Scientist: An aspartate sits on a strand beside a largely hydrophobic patch of our target, the CRISPR-associated endoribonuclease Cas2 from Desulfurobacteriaceae.

The target sequence is: MFYVITYDISDDKIRNKLMKLLKNYGRRVQFSCFEVDLTEKELETLKEKIESLIDSSTDKVYIFPVSNYVINDIVKLGIKEKQNESYIL

The starting minibinder, 91 residues long, is: PSAEVARVEAVMREVGASEPFVRFFRAFVEFLADMARRRGIPPERLEELLREYIEEVRRAGREGRDEETLTEKLIKMQGRLQYGPDAEVSQ

Predicted structure:
């Protein structure tokens, strides 16, 4: 399944580590945005790696499923937004 | 930029963009607006980019281009917002 992953990471070292991690899965299409093609298993593994790497108090990572643009499944990691904006893949 | 977001959504629906795409656009711009606020980027920067994007949506409607092209232009908006108008992504 095809995804767009966008991120806003405060620490330069963590941001570089995330960029290098994402290069294993796909291509960078902007400085903080990747396009990746993932299986369900790869997505779960990637989510775990991202969660262990970022600081949830300062960082934000969104994972958009873009095959047919199924927005209901947007994955939001990091800083919690409004309480009524939960997304599950 | 909620007024500009609503304007883009209206044009998207006028040209026949799918509702899943409109929701994707809104969520992506929500991310950009929050990032701009947290980084101290003036809100008019995103508003300017959204006004330019409306013209891309109109053109896509006239030319029958698919939502993939509009997605690419939306993603480029992130780089322009973060790093200025000359920012480019490596091929």
């Amino acid at each position: 399944m095809f995804y767009v992953i966008t991120y806003d990471i405060s620490d330069d070292k963590i941001r570089n580590k995330l960029m290098k991690l994402l290069k294993n899965y796909g291509r960078r299409v902007q400085f903080s945005c990747f396009e990746v093609d993932l299986t369900e298993k790869e997505l779960e593994t990637l989510k775990e790696k991202i969660e262990s790497l970022i600081d949830s108090s300062t960082d934000k990572v969104y994972i958009f499923p873009v095959s047919n643009y199924v927005i209901n499944d947007i994955v939001k990691l990091g800083i919690k937004e409004k309480q009524n904006e939960s997304y599950i893949l | 930029p909620s007024a500009e977001v609503a304007r883009v959504e209206a044009v998207m629906r006028e040209v026949g963009a799918s509702e899943p795409f409109v929701r994707f656009f809104r969520a992506f711009v929500e991310f950009l607006a929050d990032m701009a606020r947290r980084r101290g980027i003036p809100p008019e920067r995103l508003e300017e980019l959204l006004r330019e994007y409306i013209e891309e949506v109109r053109r896509a409607g006239r030319e029958g281009r698919d939502e993939e092209t509009l997605t690419e232009k939306l993603i480029k908006m992130q780089g322009r917002l973060q790093y200025g108008p000359d920012a480019e992504v490596s091929q």

How do they meet?

Colleague: Every structure and binding effect here is computed, so however plausible, none is a measurement. That aspartate is the target's D8, which forms salt bridges with the binder's R38 and R39. They lie on helix 2, which also lays F24, F28 and F31 across the target. Helix 4 adds I75 and hydrogen bonds from T71 and Q78.

Scientist: Would A27D, E30D and I75D together be expected to raise or lower binding?

Colleague: Lower it, most likely, and no reliable pose emerges. In the parent, the best design so far, I75 on helix 4 rests against the target's V4, V29, Q30 and C33. On helix 2, A27 grazes the target's Y62, F64 and I74, while E30 has no lasting contact. Putting carboxylates against two mostly nonpolar patches plausibly costs them their water without compensation, though the three effects cannot be separated.

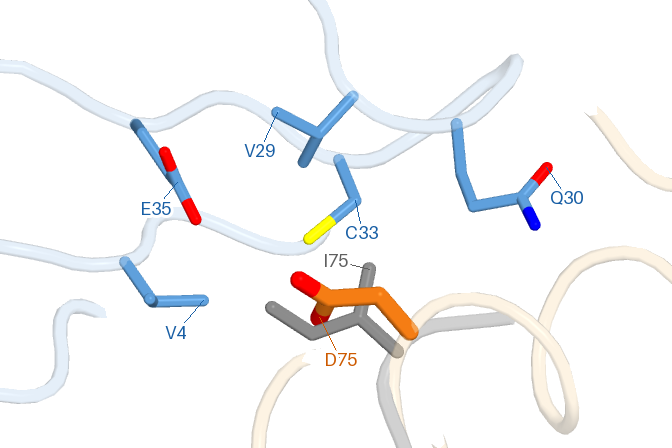
I75D overlaid on the parent's pose near target V4, V29, Q30, C33 and E35, with the old side chain gray, the new one orange and target residues blue. Throughout, dashed lines are the polar contacts of just the one model drawn; the text follows the consensus of the predictions, so the two can differ.

Scientist: What happens when the binder carries A27V and F28W?

Colleague: Binding is predicted to improve, and this becomes the parent. Valine settles against the target's Y62, F64 and I74, which alanine only brushed. Tryptophan keeps phenylalanine's contacts with the target's T6 and F64 and also reaches V4. Both seem to fill spare hydrophobic space under helix 2, so neither can claim the gain alone.

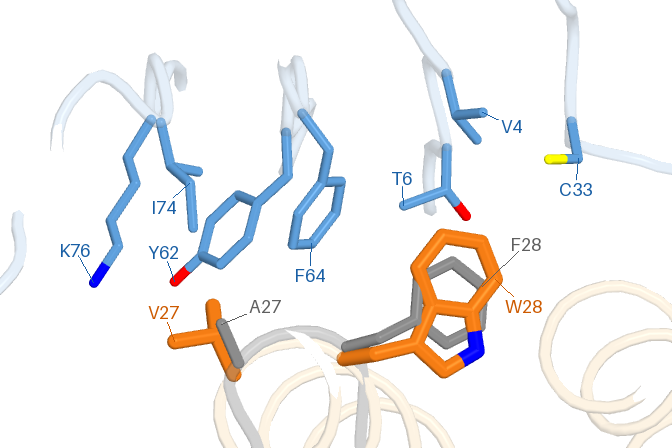
F28W and A27V with target V4, T6, Y62, F64 and I74.

Scientist: Judge A87M. Does predicted binding drop?

Colleague: No, it is expected to hold steady, so the parent stays. On helix 5, alanine and methionine both lean on the target's loop residue F31. The longer side chain finds no additional partner.

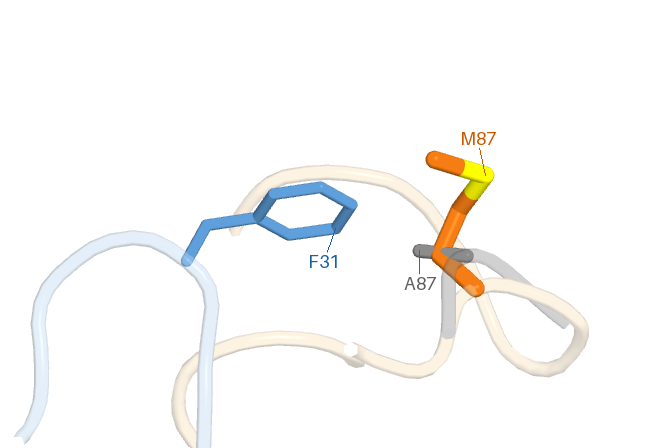
A87M beside target F31.

Scientist: Can K76E in the binder be regarded as beneficial?

Colleague: Yes, the prediction is favorable, and it is carried forward. Lysine and glutamate at this helix 4 position both just skim the target's Q30, so direct contacts do not explain it. The pose shifts, however, and the binder's F24 gains the target's P65, V66 and I74. Meanwhile the binder's W28, F31 and A87 lose the target's T6, D8 and F31, respectively. The charge reversal may act by changing how the binder sits.

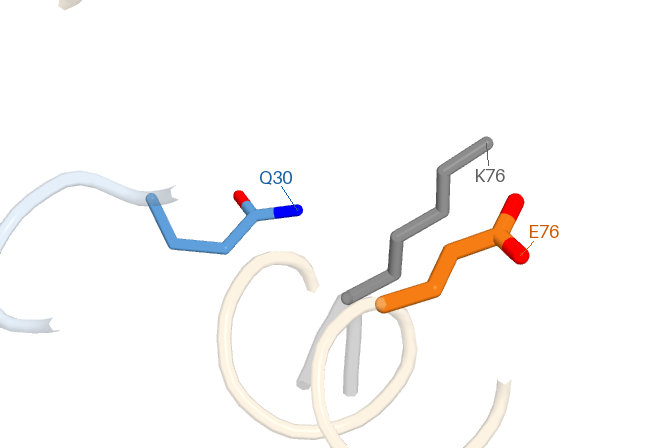
K76E near target Q30.

Scientist: After E76R, how well is it expected to bind?

Colleague: Probably less well than before, so glutamate stays. Arginine also only skims the target's Q30, and the pose moves again. The binder's W28 picks up the target's T6 and C33, but its F24 loses P65, V66 and Y69. With both lysine and arginine trailing glutamate, I infer that positive charge suits this position less well.

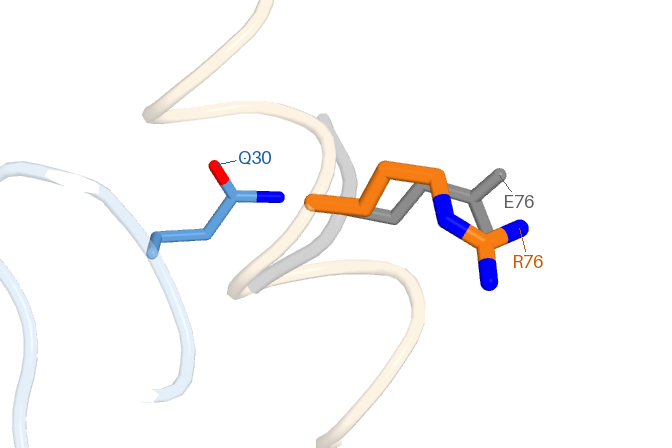
E76R near target Q30, with the old binder overlaid on the new pose.

Scientist: Is the variant with P20L and R39Y better, worse or a tie?

Colleague: Far worse, by prediction, with no dependable pose. In the parent, P20 on helix 2 lightly touches the target's Y69 and I71. R39 pairs with the target's D8 and hydrogen bonds to the backbone of its I9. Tyrosine cannot supply that positive charge, which is a likely cost, although leucine may contribute too.

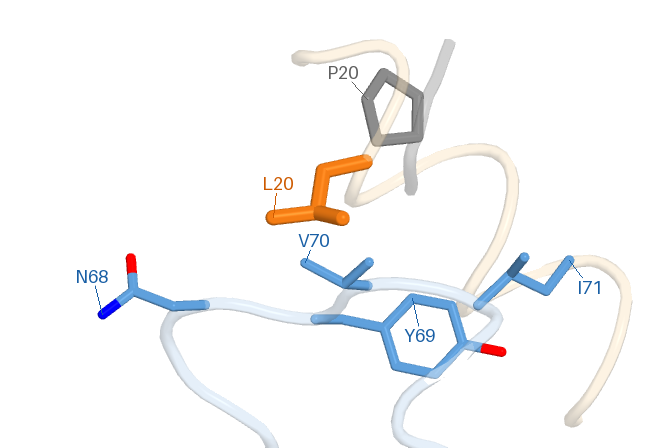
P20L near target N68, Y69, V70 and I71.

Scientist: Would I75K, E76Y and G79Y be predicted to raise or lower binding?

Colleague: Lower it sharply, most likely, despite new contacts from helix 4. K75 keeps the target's V4 and C33, trades Q30 for V29 and forms a salt bridge with E35. Y76 skims the target's Q30 as glutamate did, while Y79 reaches the target's F31 where glycine only grazed Q30. The binder's W28 and F31 gain contacts too, but its F24 loses the target's P65 and I74, and its R39 loses the bond to I9. The new salt bridge may not repay placing a charge in a nonpolar patch and removing the favored glutamate.

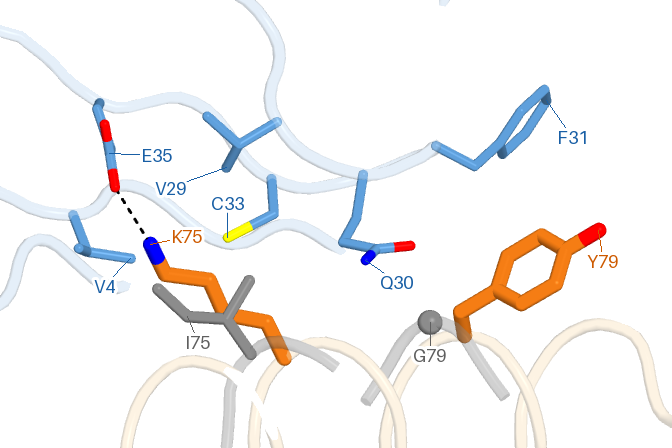
I75K and G79Y with target V4, V29, Q30, F31, C33 and E35.

Scientist: What happens with F31I, R39V and E67L in the binder?

Colleague: Modelled binding deteriorates severely, and the pose becomes uncertain. The parent's F31 spreads across the target's T6, Y7, K60 and Y62, a strand surface that a short, branched isoleucine may cover poorly. Valine removes R39's salt bridge to the target's D8, and leucine replaces the helix 4 glutamate lying against the target's Y69. Any of the three could matter.

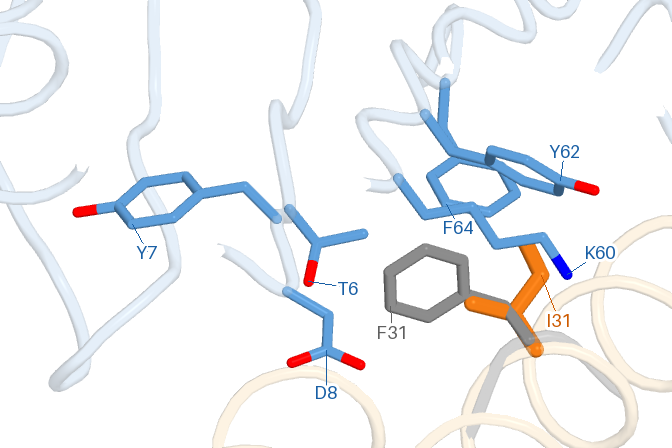
F31I overlaid on the parent's pose among target T6, Y7, D8, K60, Y62 and F64.

Scientist: Judge I75L by itself. Does computed binding drop?

Colleague: Yes, it is expected to drop. Isoleucine touches the target's V4, Q30 and C33, whereas leucine keeps only V4. The binder's W28 regains the target's T6, but its F24 loses P65 and I74, and its R39 loses the I9 bond. These side chains are isomers, so the patch appears to select for shape as well as hydrophobicity.

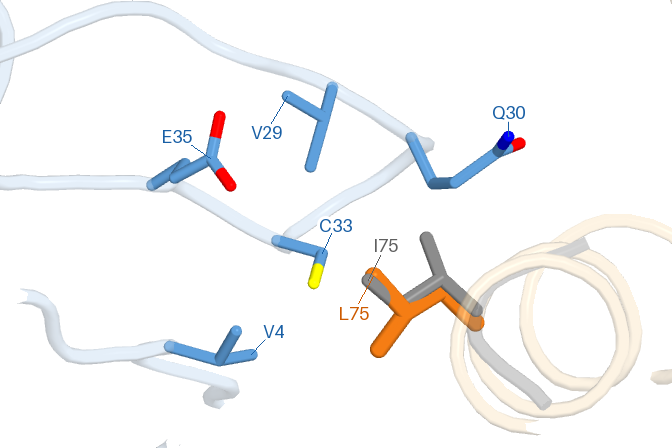
I75L with target V4, V29, Q30, C33 and E35.

Scientist: Can R23A be regarded as beneficial?

Colleague: No, it is predicted to be inconsequential, and the parent stands. Arginine on helix 2 lies against the target's I71, which alanine scarcely reaches. That contact seems to contribute little.

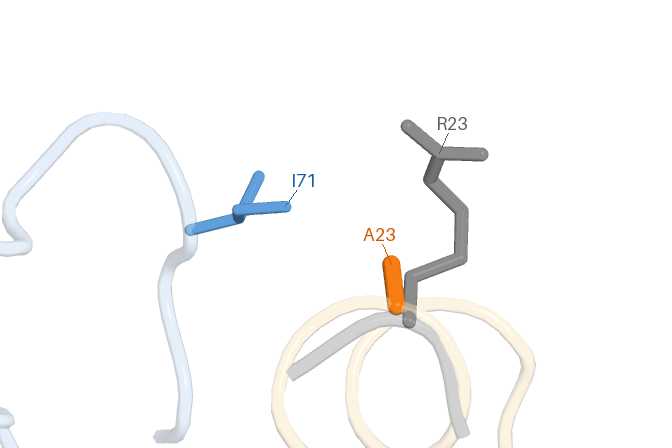
R23A beside target I71.

Scientist: After R38N and Q78Y, how well is it predicted to bind?

Colleague: Probably far less well, and no pose can be trusted. The parent's R38 pairs with the target's D8 and lies against I79, though it is also near the like charge of K60. Its Q78 hydrogen bonds to the target's T6. Asparagine is short and neutral, and tyrosine is bulky for glutamine's place, so both polar links may be lost at once.

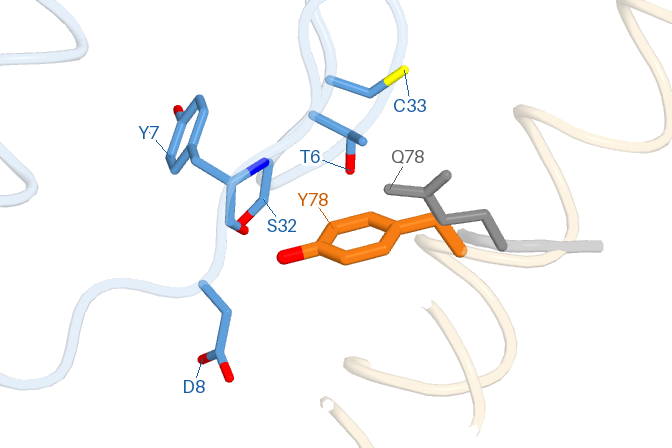
Q78Y overlaid on the parent's pose near target T6, Y7, D8, S32 and C33.

Scientist: Better, worse or a tie for the binder's F31L with D34E?

Colleague: Much worse in the prediction, without a settled pose. Leucine lacks the flat ring that lay on the target's T6, Y7, K60 and Y62. Glutamate keeps the charge with which D34, on helix 2, pairs with the target's K60, but its extra length could upset the geometry.

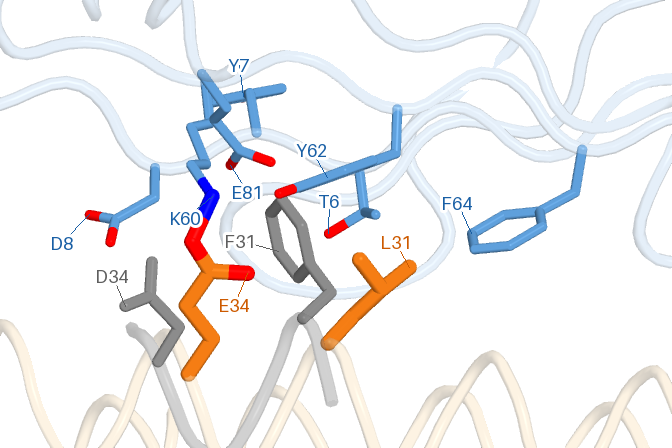
F31L and D34E with target T6, Y7, D8, K60, Y62 and E81.

Scientist: Would the same F31L, paired with G79S, be expected to raise or lower binding?

Colleague: Lower it greatly, most likely, again with no reliable pose. G79 only grazes the target's Q30, though even serine might crowd that spot. F31L is common to this step and the previous one, which points toward the missing ring without isolating it.

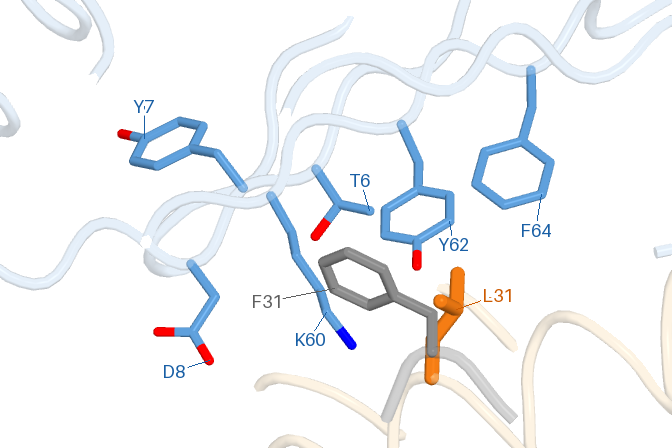
F31L among target T6, Y7, D8, K60, Y62 and F64.

Scientist: What happens when the binder carries F24L and F31I?

Colleague: Binding is predicted to deteriorate badly, and the placement is unresolved. The parent's F24 nestles among the target's F64, P65, V66, Y69 and I74, and its F31 covers the strands around T6 and Y62. Two smaller aliphatic side chains presumably leave gaps under helix 2.

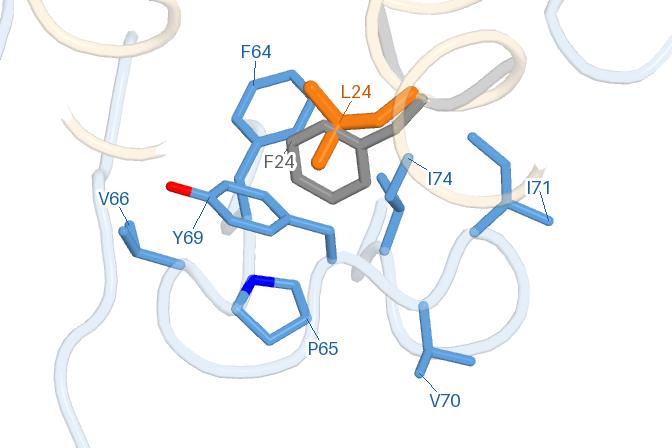
F24L with target F64, P65, V66, Y69 and I74.

Scientist: Judge R23I with F31W in the binder. Does modelled binding drop?

Colleague: Yes, it is predicted to drop steeply, with no credible pose. Isoleucine replaces the arginine on the target's I71, and tryptophan enlarges the ring beside the target's T6 and Y62. Since R23A was tolerated, I suspect tryptophan fits poorly, but branched isoleucine could bring its own trouble in a helix.

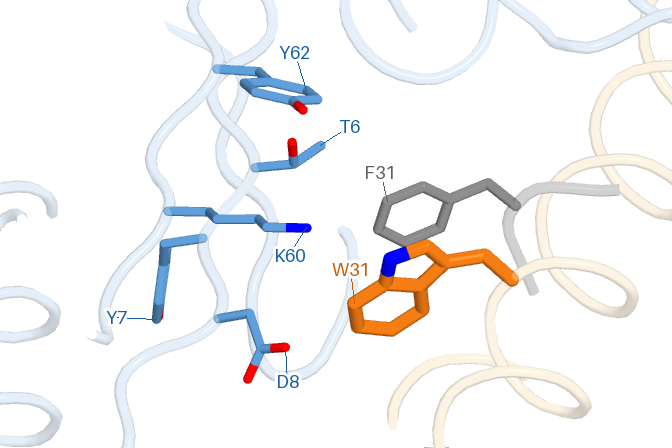
F31W among target T6, Y7, D8, K60 and Y62.

Scientist: Can F24Y, F31L and E68S in the binder be regarded as beneficial?

Colleague: No, they look strongly detrimental in the model, and the pose is again in doubt. Tyrosine adds a hydroxyl to F24's largely nonpolar surroundings, leucine removes the ring at position 31, and serine shortens a helix 4 residue that just brushes the target's Y69. Because F31L is present, this says little about tyrosine or serine alone.

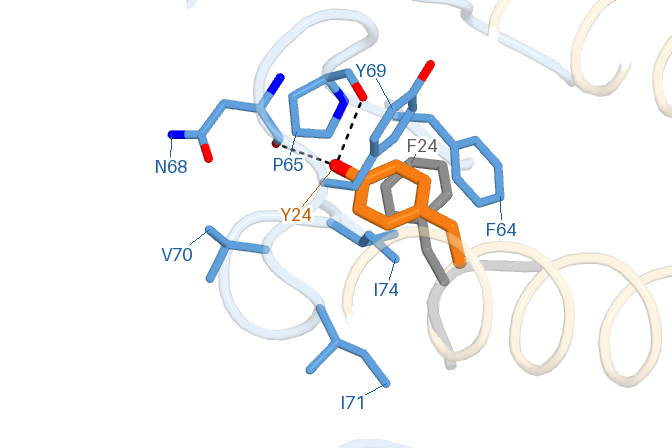
F24Y near target F64, P65, Y69 and I74.

Scientist: After P20D, Y83K and V89L, how well is it expected to bind?

Colleague: Probably better than before, and all three are kept. Proline brushed the target's Y69 and I71, and aspartate brushes only Y69. On helix 4, K83 gives up tyrosine's contact with the target's F31, which the binder's Q82 now touches. Neither valine nor leucine at binder position 89 has a lasting contact, and the binder's F24 loses the target's V66. These contacts do not account for the gain.

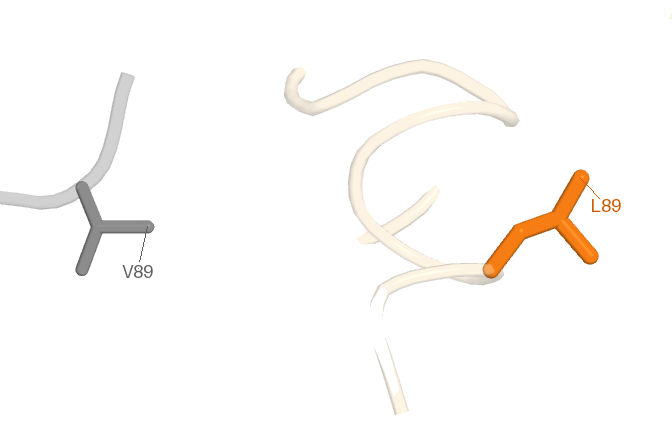
V89L, with the old binder overlaid on the new pose and no target residue close enough to draw.

Scientist: Which design comes out best overall?

Colleague: That one, combining P20D, A27V, F28W, K76E, Y83K and V89L. It is predicted to bind far better than the starting design, with a confidently modelled interface.

Its sequence is: PSAEVARVEAVMREVGASEDFVRFFRVWVEFLADMARRRGIPPERLEELLREYIEEVRRAGREGRDEETLTEKLIEMQGRLQKGPDAELSQ

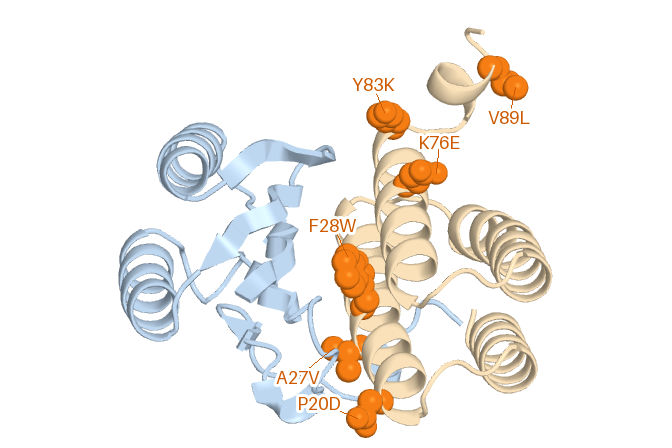
The final complex, with the target pale blue, the binder pale orange and side chains that differ from the start as orange spheres.

Scientist: So what does this target want from a binder?

Colleague: The predictions favor a hydrophobic ridge on helix 2: phenylalanine at 24 against the target's F64 and Y69, valine at 27 by Y62 and I74, tryptophan at 28 over V4 and F64, and phenylalanine at 31 across T6 and Y62. Helix 4 does best with isoleucine at 75, by the target's V4 and C33, and glutamate at 76. The best design also keeps its polar links, with R38 and R39 on the target's D8, D34 on K60, T71 on Y69 and Q78 on T6. Binder positions 23 and 87 seem more forgiving.

The predictions argue against leucine at binder position 75 and positive charge at 76. They also discourage putting charge into the nonpolar patches, replacing either phenylalanine or removing the arginines facing the target's D8, though those warnings rest on substitutions made in combination.